User: The target is an SprT-like domain-containing protein from Maribacter sp.

Target sequence: MKKKKIDIPIYGGDLTIYHSKTLKYVRKKHKLVSTNGFDAITFRTYAKNGYARYYLAFKKDVDAGIIAHEALHIVSFIFQDYKIKFQLKNDEPQCYLLEWIVKQVHEFIDEK

Starting nanobody, numbered sequentially: QVQLQESGGGLVQAGGSLRLSCAASGRTFSDYAMGWFRQAPGKEREFVATITSIGDKPYYTDSVKGRFTISRDNAKNTVYLQMNSLKPDDTAVYYCAAVQVFRIISLAPDGFRYWGQGTQVTVSS

A model of the two together, with the target as the first chain:
């Protein structure tokens, strides 16, 4: 099991990425339910002071489509927590954040 | 943001029943998963029950299964905990909690963003 924690630029909070053979550790550690059969898990937690922590957990055999799908959930969580609307006229903020998350996942998966 | 207020706590003899209510105010109640936690003196806050935003799949800690029922009324922005067959070990401050979820629910206290002030439940032997 590999994990990496990264501060989120601009918005706040942090992102933890798990990469493992199974998701059993992540489910038990974070007391998650309704995750049976998932190849990837996206969720969040809150510290007492309101600080948000975001999580991506992947099995070893996930593809780029699954990574992008779960990364978009993180963008949505961040925008929701910071009360930012997705805008069609100006979509670069969500596009850049999504790009950054996907890059962090790929760098992490490629680490020895 | 959501404000939560519990009610319905009190003193009851073992074997008795209580119904707790949690009134929610603020943004759309139907977008939130709701939960009940409890904290006995000297112990950490522990999960009791949770219900999805659409009300279709409750989860319970093992010690309350078959005795407690969580439910929600989205028209009234209220979540309930019906507590039957109460035991002295059920004595605690009961807290209502809420979080916006899409699919995945954490049963840990840090999985919930908004909290009520708590209501005392005391079960005498």
């Amino acid at each position: 099991m590999k994990k990496k924690k990264i501060d989120i630029p601009i918005y706040g909070g942090d992102l933890t990425i798990y990469h493992s053979k199974t998701l059993k550790y992540v489910r038990k550690k974070h007391k998650l339910v309704s995750t049976n059969g998932f190849d990837a898990i996206t969720f969040r937690t809150y510290a007492k002071n309101g600080y948000a922590r975001y999580y991506l957990a992947f099995k070893k055999d996930v593809d780029a489509g699954i990574i992008a799908h779960e990364a978009l959930h993180i963008v949505s969580f961040i925008f929701q927590d910071y009360k930012i609307k997705f805008q069609l006229k100006n979509d670069e903020p969500q596009c850049y954040l999504l790009e950054w998350i996907v890059k962090q996942v790929h760098e992490f998966i490629d680490e020895k | 943001q959501v404000q939560l207020q519990e009610s319905g706590g009190g003193l009851v003899q073992a074997g008795g029943s209580l119904r707790l209510s949690c009134a929610a105010s603020g943004r759309t109640f139907s977008d939130y998963a709701m939960g009940w936690f409890r904290q006995a003196p000297g112990k950490e806050r522990e999960f009791v029950a949770t219900i999805t935003s659409i009300g279709d799949k409750p989860y319970y800690t093992d010690s309350v299964k078959g005795r407690f029922t969580i439910s929600r009324d989205n028209a009234k922005n209220t979540v309930y905990l019906q507590m039957n067959s109460l035991k002295p070990d059920d004595t605690a401050v009961y807290y209502c909690a809420a979080v916006q979820v899409f699919r995945i629910i954490s049963l840990a206290p840090d999985g919930f963003r908004y909290w009520g002030q708590g209501t005392q439940v005391t079960v005498s032997s």

All structures and binding outcomes here are computer predictions, not measurements.

How does mutating the binder's isoleucine 104 to alanine and aspartate 110 to serine change binding?

Reply: Predicted binding stays about the same, so the parent sequence stands. In the CDR3 loop, Ala104 trades contacts with target Leu32, Thr35, Phe38 and Ile41 for Ser34. Ser110 loses target Thr45 but keeps the backbone hydrogen bond to Tyr46, which needs no particular side chain.

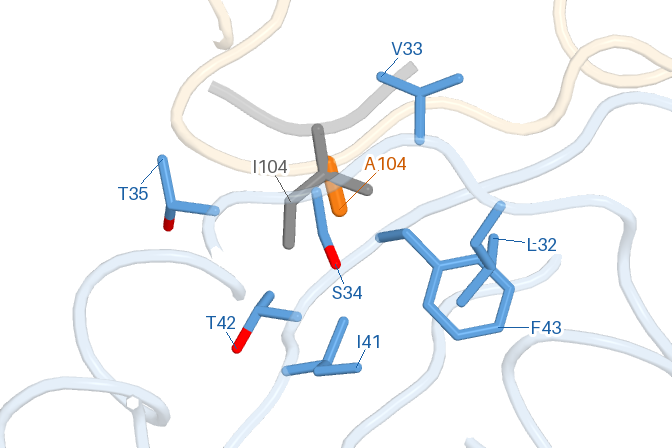
Isoleucine 104 to alanine near target Leu32 and Ile41, with the old side chain gray, the new orange and target residues blue. Each close-up shows one of several predicted models, with close polar atoms joined by dashes; the description keeps to bonds found in a majority of the models.

User: Evaluate the effect of arginine 103 to asparagine with arginine 113 to glycine.

Reply: Predicted affinity decreases, and both are discarded. Asn103 still rests against target Phe38, but Gly113 loses the salt bridge to target Asp81 and most contact with Tyr46. That loss plausibly contributes.

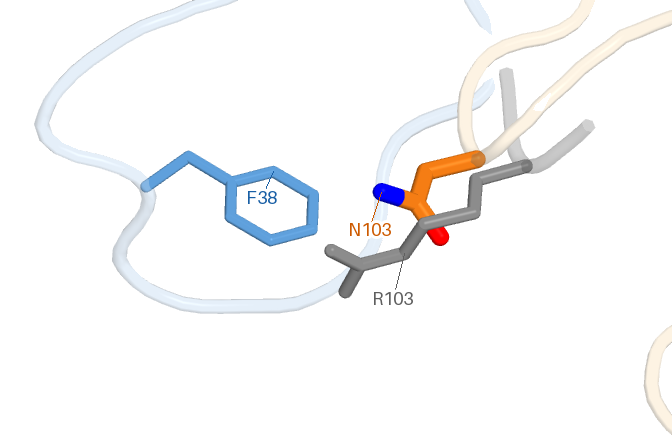
Arginine 103 to asparagine beside target Phe38.

User: What are glutamine 100 to lysine and alanine 108 to aspartate likely to do?

Reply: Likely very little, so neither is kept. Lys100 retains the backbone hydrogen bond to target Arg44 but loses the hydrogen bond to Gln80. Asp108 forms a salt bridge with target Lys31, which alanine only grazed. Gain and loss may cancel.

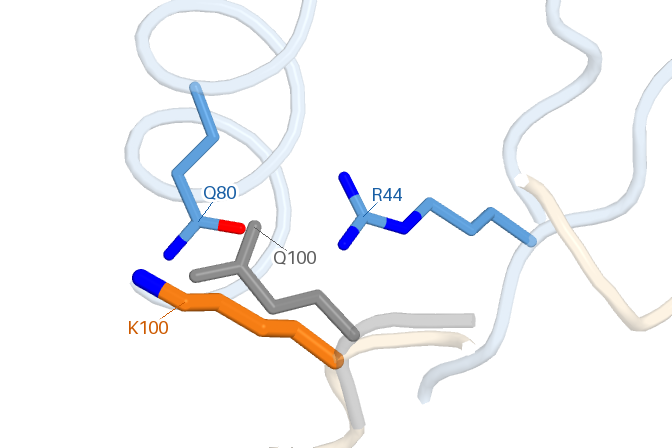
Glutamine 100 to lysine with target Arg44 and Gln80.

User: With arginine 103 to asparagine and phenylalanine 112 to tyrosine, would binding get stronger?

Reply: Yes, it is predicted to, and this becomes the parent sequence. Asn103 keeps target Phe38, and Tyr112 only brushes target Tyr46, as phenylalanine did. Binder Phe102 gains target His73, but that also happens in the earlier rounds, so the contacts leave the improvement unexplained.

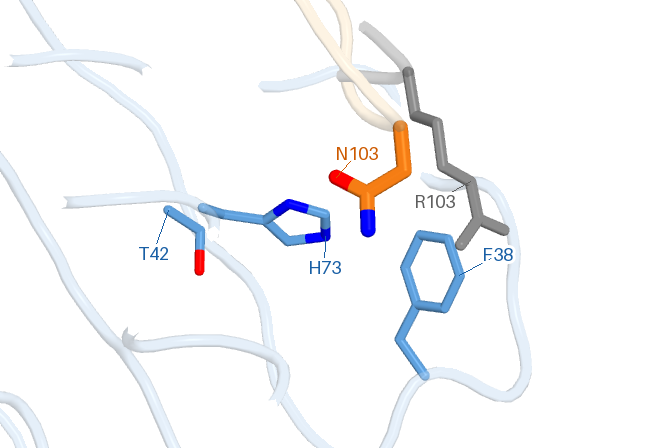
Arginine 103 to asparagine with target Phe38, Thr42 and His73.

User: How do phenylalanine 102 to tyrosine and aspartate 110 to serine change binding?

Reply: They erode predicted binding and are dropped. Tyr102 keeps the ring's contacts with His73, Ser76 and Phe77 on a target helix, adding a hydrogen bond to Gln80. Ser110 loses target Thr45, as it did without evident harm earlier, so the cause is unclear.

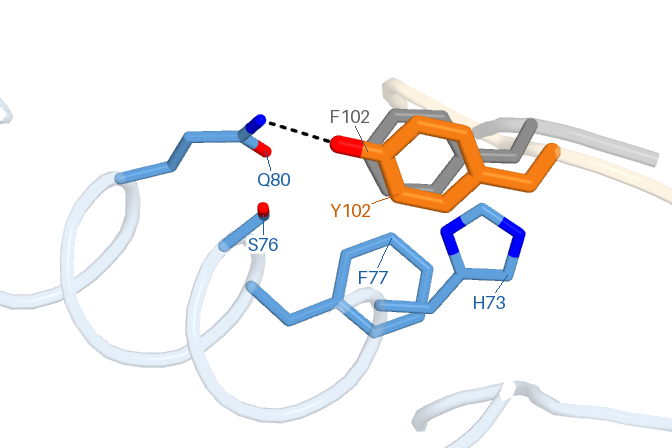
Phenylalanine 102 to tyrosine with target His73, Ser76, Phe77 and Gln80.

User: Evaluate phenylalanine 102 to valine with alanine 108 to glycine.

Reply: Computed affinity falls, so the parent sequence stays. Val102 loses steady contact with target His73, Ser76 and Phe77, probably being too short to replace the ring. Gly108 also gives up most of alanine's contact with target Lys31.

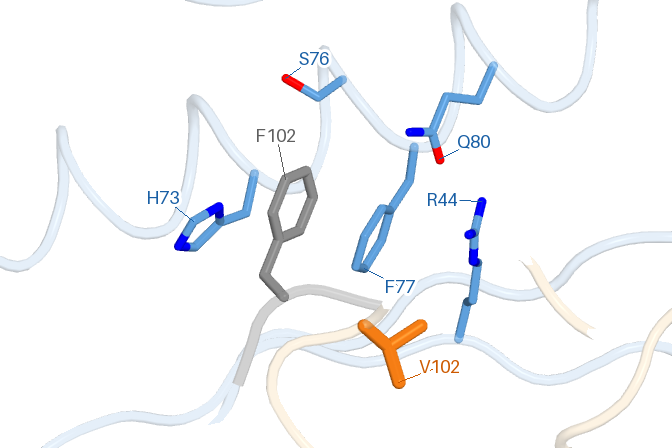
Phenylalanine 102 to valine near target His73, Ser76 and Phe77.

User: What are isoleucine 105 to valine and arginine 113 to tyrosine likely to do?

Reply: Likely diminish binding, and neither carries forward. Val105 preserves both the backbone hydrogen bond and the side-chain contact with target Val33. Tyr113 still lies against target Tyr46 but, being uncharged, cannot form the salt bridge to Asp81, the more visible loss.

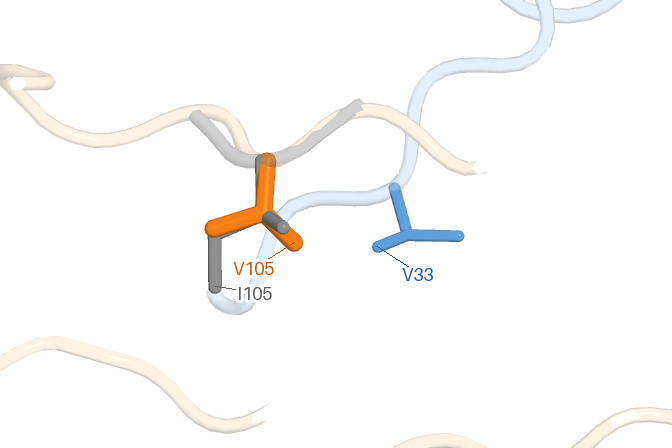
Isoleucine 105 to valine beside target Val33.

User: Would serine 106 to glycine and aspartate 110 to tyrosine strengthen binding?

Reply: No, it is expected to weaken, so both are set aside. Tyr110 keeps aspartate's contacts with target Thr45 and Tyr46, while position 106 remains marginal near target Lys31 and Leu32. Glycine may loosen the loop, but the contacts show no clear cause.

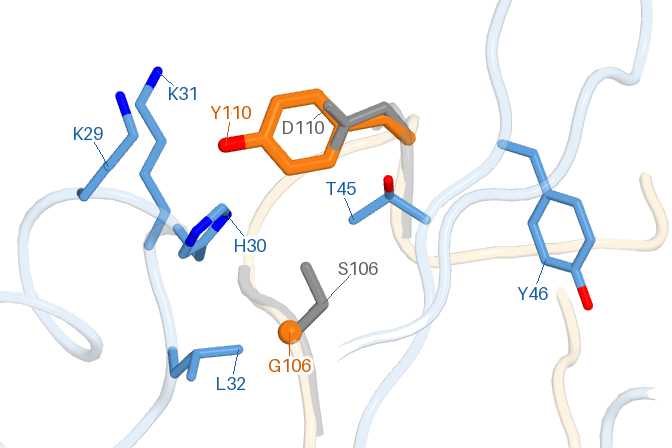
Aspartate 110 to tyrosine and serine 106 to glycine, with target Lys31, Leu32, Thr45 and Tyr46.

User: How do serine 106 to aspartate and tyrosine 112 to asparagine change binding?

Reply: They sharply erode predicted binding and are discarded. The model cannot place this binder reliably, so there are no new contacts to read. Ser106 only skimmed target His30, Lys31 and Leu32, and Tyr112 skimmed target Tyr46, so either may instead support the loop's shape.

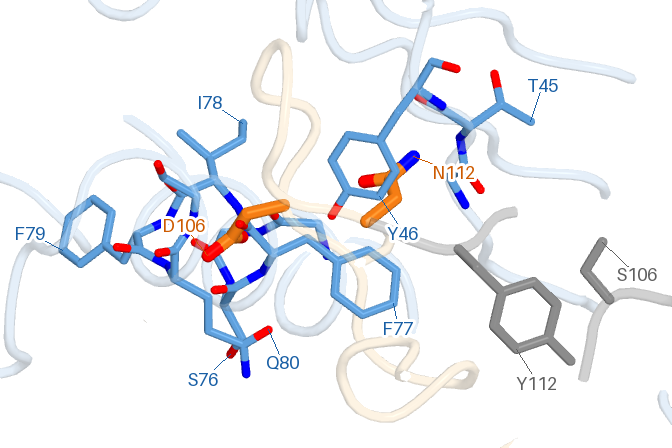
Serine 106 to aspartate and tyrosine 112 to asparagine, laid onto the parent sequence's pose, with target Tyr46, Phe77 and Asp81.

User: Evaluate isoleucine 104 to alanine with aspartate 110 to serine on the current parent sequence.

Reply: Predicted affinity increases, giving a new parent sequence. Ala104 exchanges packing against target Leu32 and Ile41 for light contacts, and Ser110 keeps its backbone bond to target Tyr46. Binder Asn103 gains backbone hydrogen bonding to target Thr35, perhaps because its smaller neighbor lets the loop settle. This pair was neutral before Asn103 and Tyr112 arrived, so context matters.

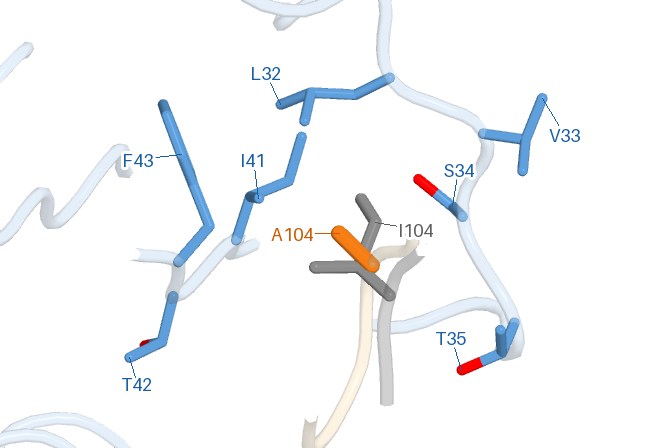
Isoleucine 104 to alanine among target Leu32, Thr35 and Ile41.

User: What are serine 106 to histidine and tyrosine 112 to arginine likely to do?

Reply: Likely diminish binding greatly, so neither is kept. The light contacts with target His30, Lys31, Leu32 and Tyr46 give way to no dependable binding arrangement. Both rounds changing these positions together fare badly, without revealing which is sensitive.

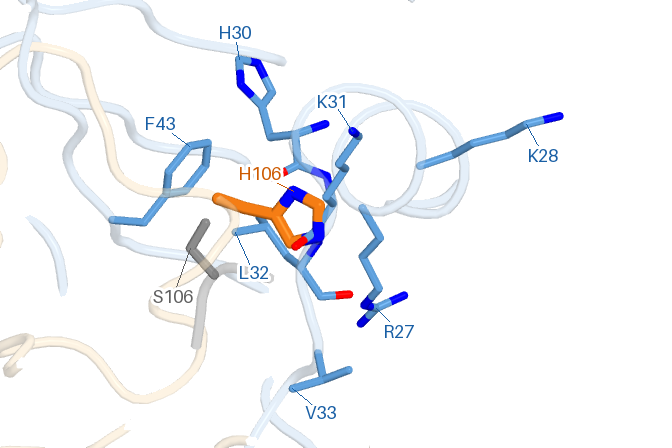
Serine 106 to histidine, laid onto the parent sequence's pose, near target His30, Lys31 and Leu32.

User: Would asparagine 103 to glutamine and leucine 107 to glutamate strengthen binding?

Reply: No, modelled binding is far weaker, and the parent sequence stays. Asn103 hydrogen-bonds to target Thr35, Glu70 and the Thr42 backbone, whereas Gln103 keeps only Glu70, perhaps being too long for that network. Glu107 retains the backbone bond to target Lys31 and contact with Val33, but loses leucine's packing against Lys31.

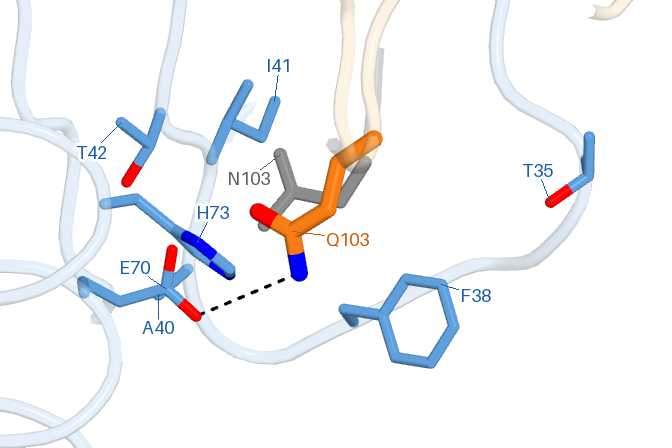
Asparagine 103 to glutamine with target Thr35, Thr42 and Glu70.

User: How do phenylalanine 102 to tyrosine and arginine 113 to glycine change binding?

Reply: They leave predicted binding about as is and are not adopted. Tyr102 keeps target His73 and Phe77 but loses Ser76, and Gly113 nearly leaves target Tyr46. Arg113 has no salt bridge to target Asp81 in this parent sequence, which may make it easier to spare.

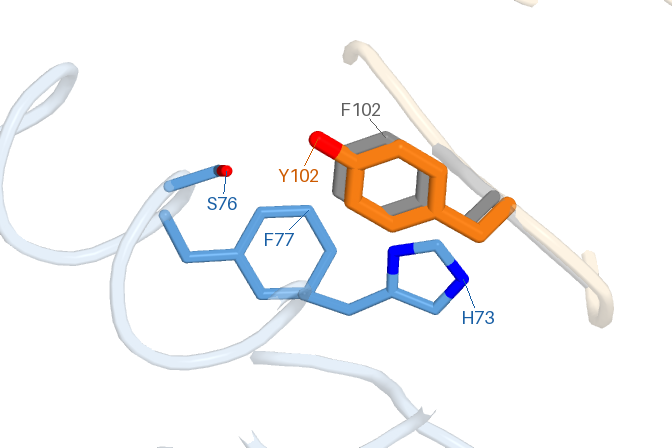
Phenylalanine 102 to tyrosine with target His73, Ser76 and Phe77.

User: Evaluate phenylalanine 102 to tyrosine with alanine 108 to aspartate.

Reply: Computed affinity rises, and this becomes the parent sequence. Tyr102 again holds target His73 and Phe77, while Asp108 adds a salt bridge to alanine's contact with target Lys31. Binder Lys57, in CDR2, gains a hydrogen bond to the target's Thr35 backbone. The charge pairing plausibly helps, though neither mutation is tested alone.

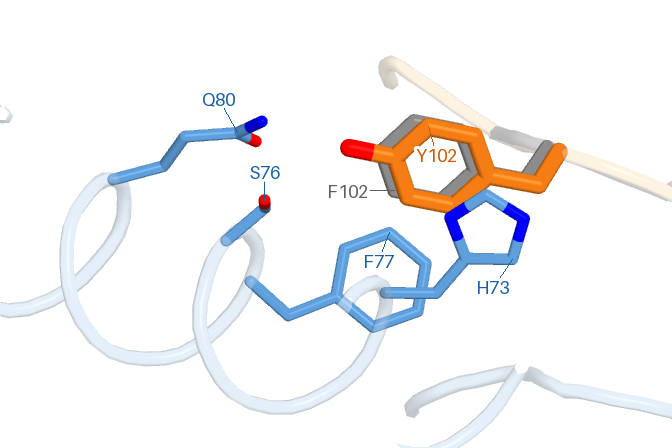
Phenylalanine 102 to tyrosine near target His73, Phe77 and Gln80.

User: What are tyrosine 59 to lysine and serine 110 to glycine likely to do?

Reply: Likely weaken binding, so both are dropped. Lys59, in CDR2, still meets target Val33, and Gly110 keeps the backbone bond to target Tyr46. With these contacts intact, poorer nonpolar cover of the valine or a floppier loop are only guesses.

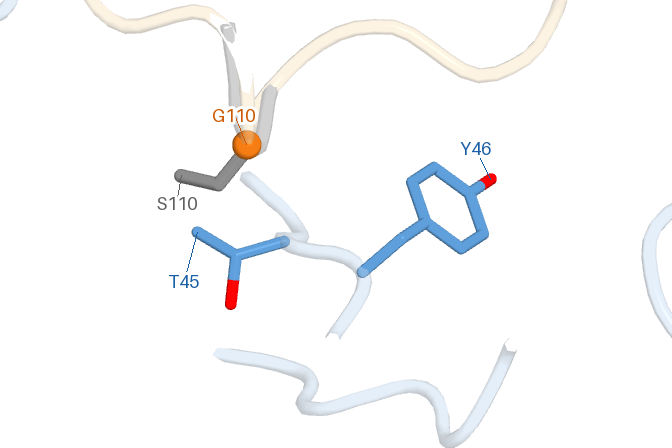
Serine 110 to glycine near target Thr45 and Tyr46.

User: Would tyrosine 102 to proline and asparagine 103 to histidine strengthen binding?

Reply: No, it is predicted to weaken greatly, and neither is kept. Pro102 loses target His73 and Phe77. His103 moves onto those residues, abandoning asparagine's contacts with target Thr35, Ile41, Thr42 and Glu70. Its ring apparently cannot make up for both losses.

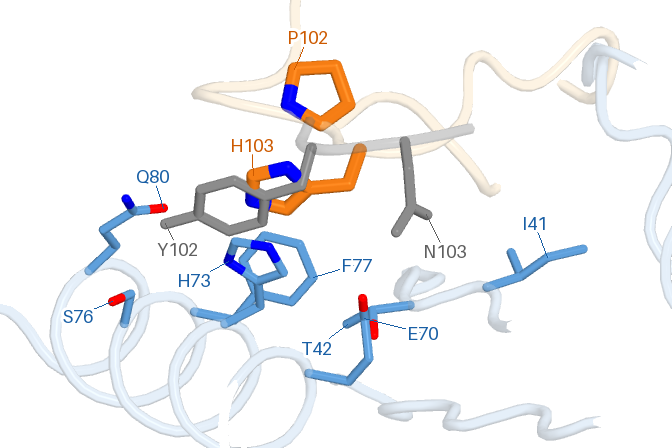
Tyrosine 102 to proline and asparagine 103 to histidine, with target Thr42, Glu70, His73 and Phe77.

User: Which design is best overall, and what does this target want?

Reply: The best is the parent sequence from round 14, carrying Tyr102, Asn103, Ala104, Asp108, Ser110 and Tyr112. Its predicted binding is far better than the starting design's, with a confidently modelled interface.

Its sequence: QVQLQESGGGLVQAGGSLRLSCAASGRTFSDYAMGWFRQAPGKEREFVATITSIGDKPYYTDSVKGRFTISRDNAKNTVYLQMNSLKPDDTAVYYCAAVQVYNAISLDPSGYRYWGQGTQVTVSS

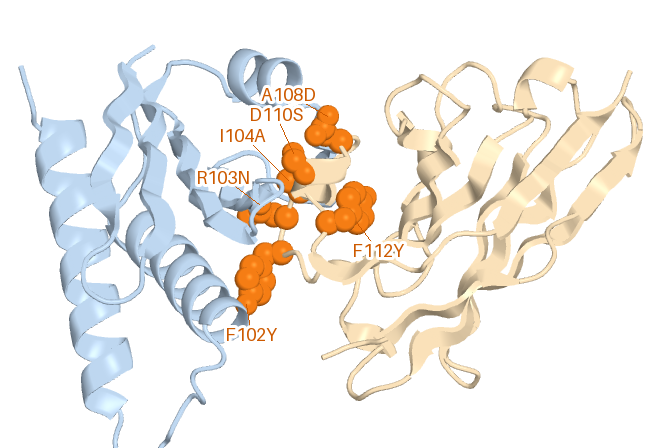
The whole final complex, with the target pale blue, the binder pale orange and side chains differing from the start as orange spheres.

The predictions favor a CDR3 whose backbone hydrogen-bonds to the target's strands and neighboring loops: binder Gln100 to Arg44, Asn103 to Thr35, Ile105 to Val33, Leu107 to Lys31 and Ser110 to Tyr46. Among binder side chains, they favor an aromatic ring at 102 against target His73 and Phe77, and a compact asparagine at 103 reaching target Thr42 and Glu70. Small residues at 104 and 110 suit that setting, as does an acid at 108 facing target Lys31. Binder Tyr59 and Leu107 cover target Val33, and Arg113 rests on target Tyr46.

They disfavor losing the ring at 102, glutamine or histidine at 103, and replacing Ser106 and Tyr112 together. Every mutation comes paired with another, so these individual preferences remain inferences.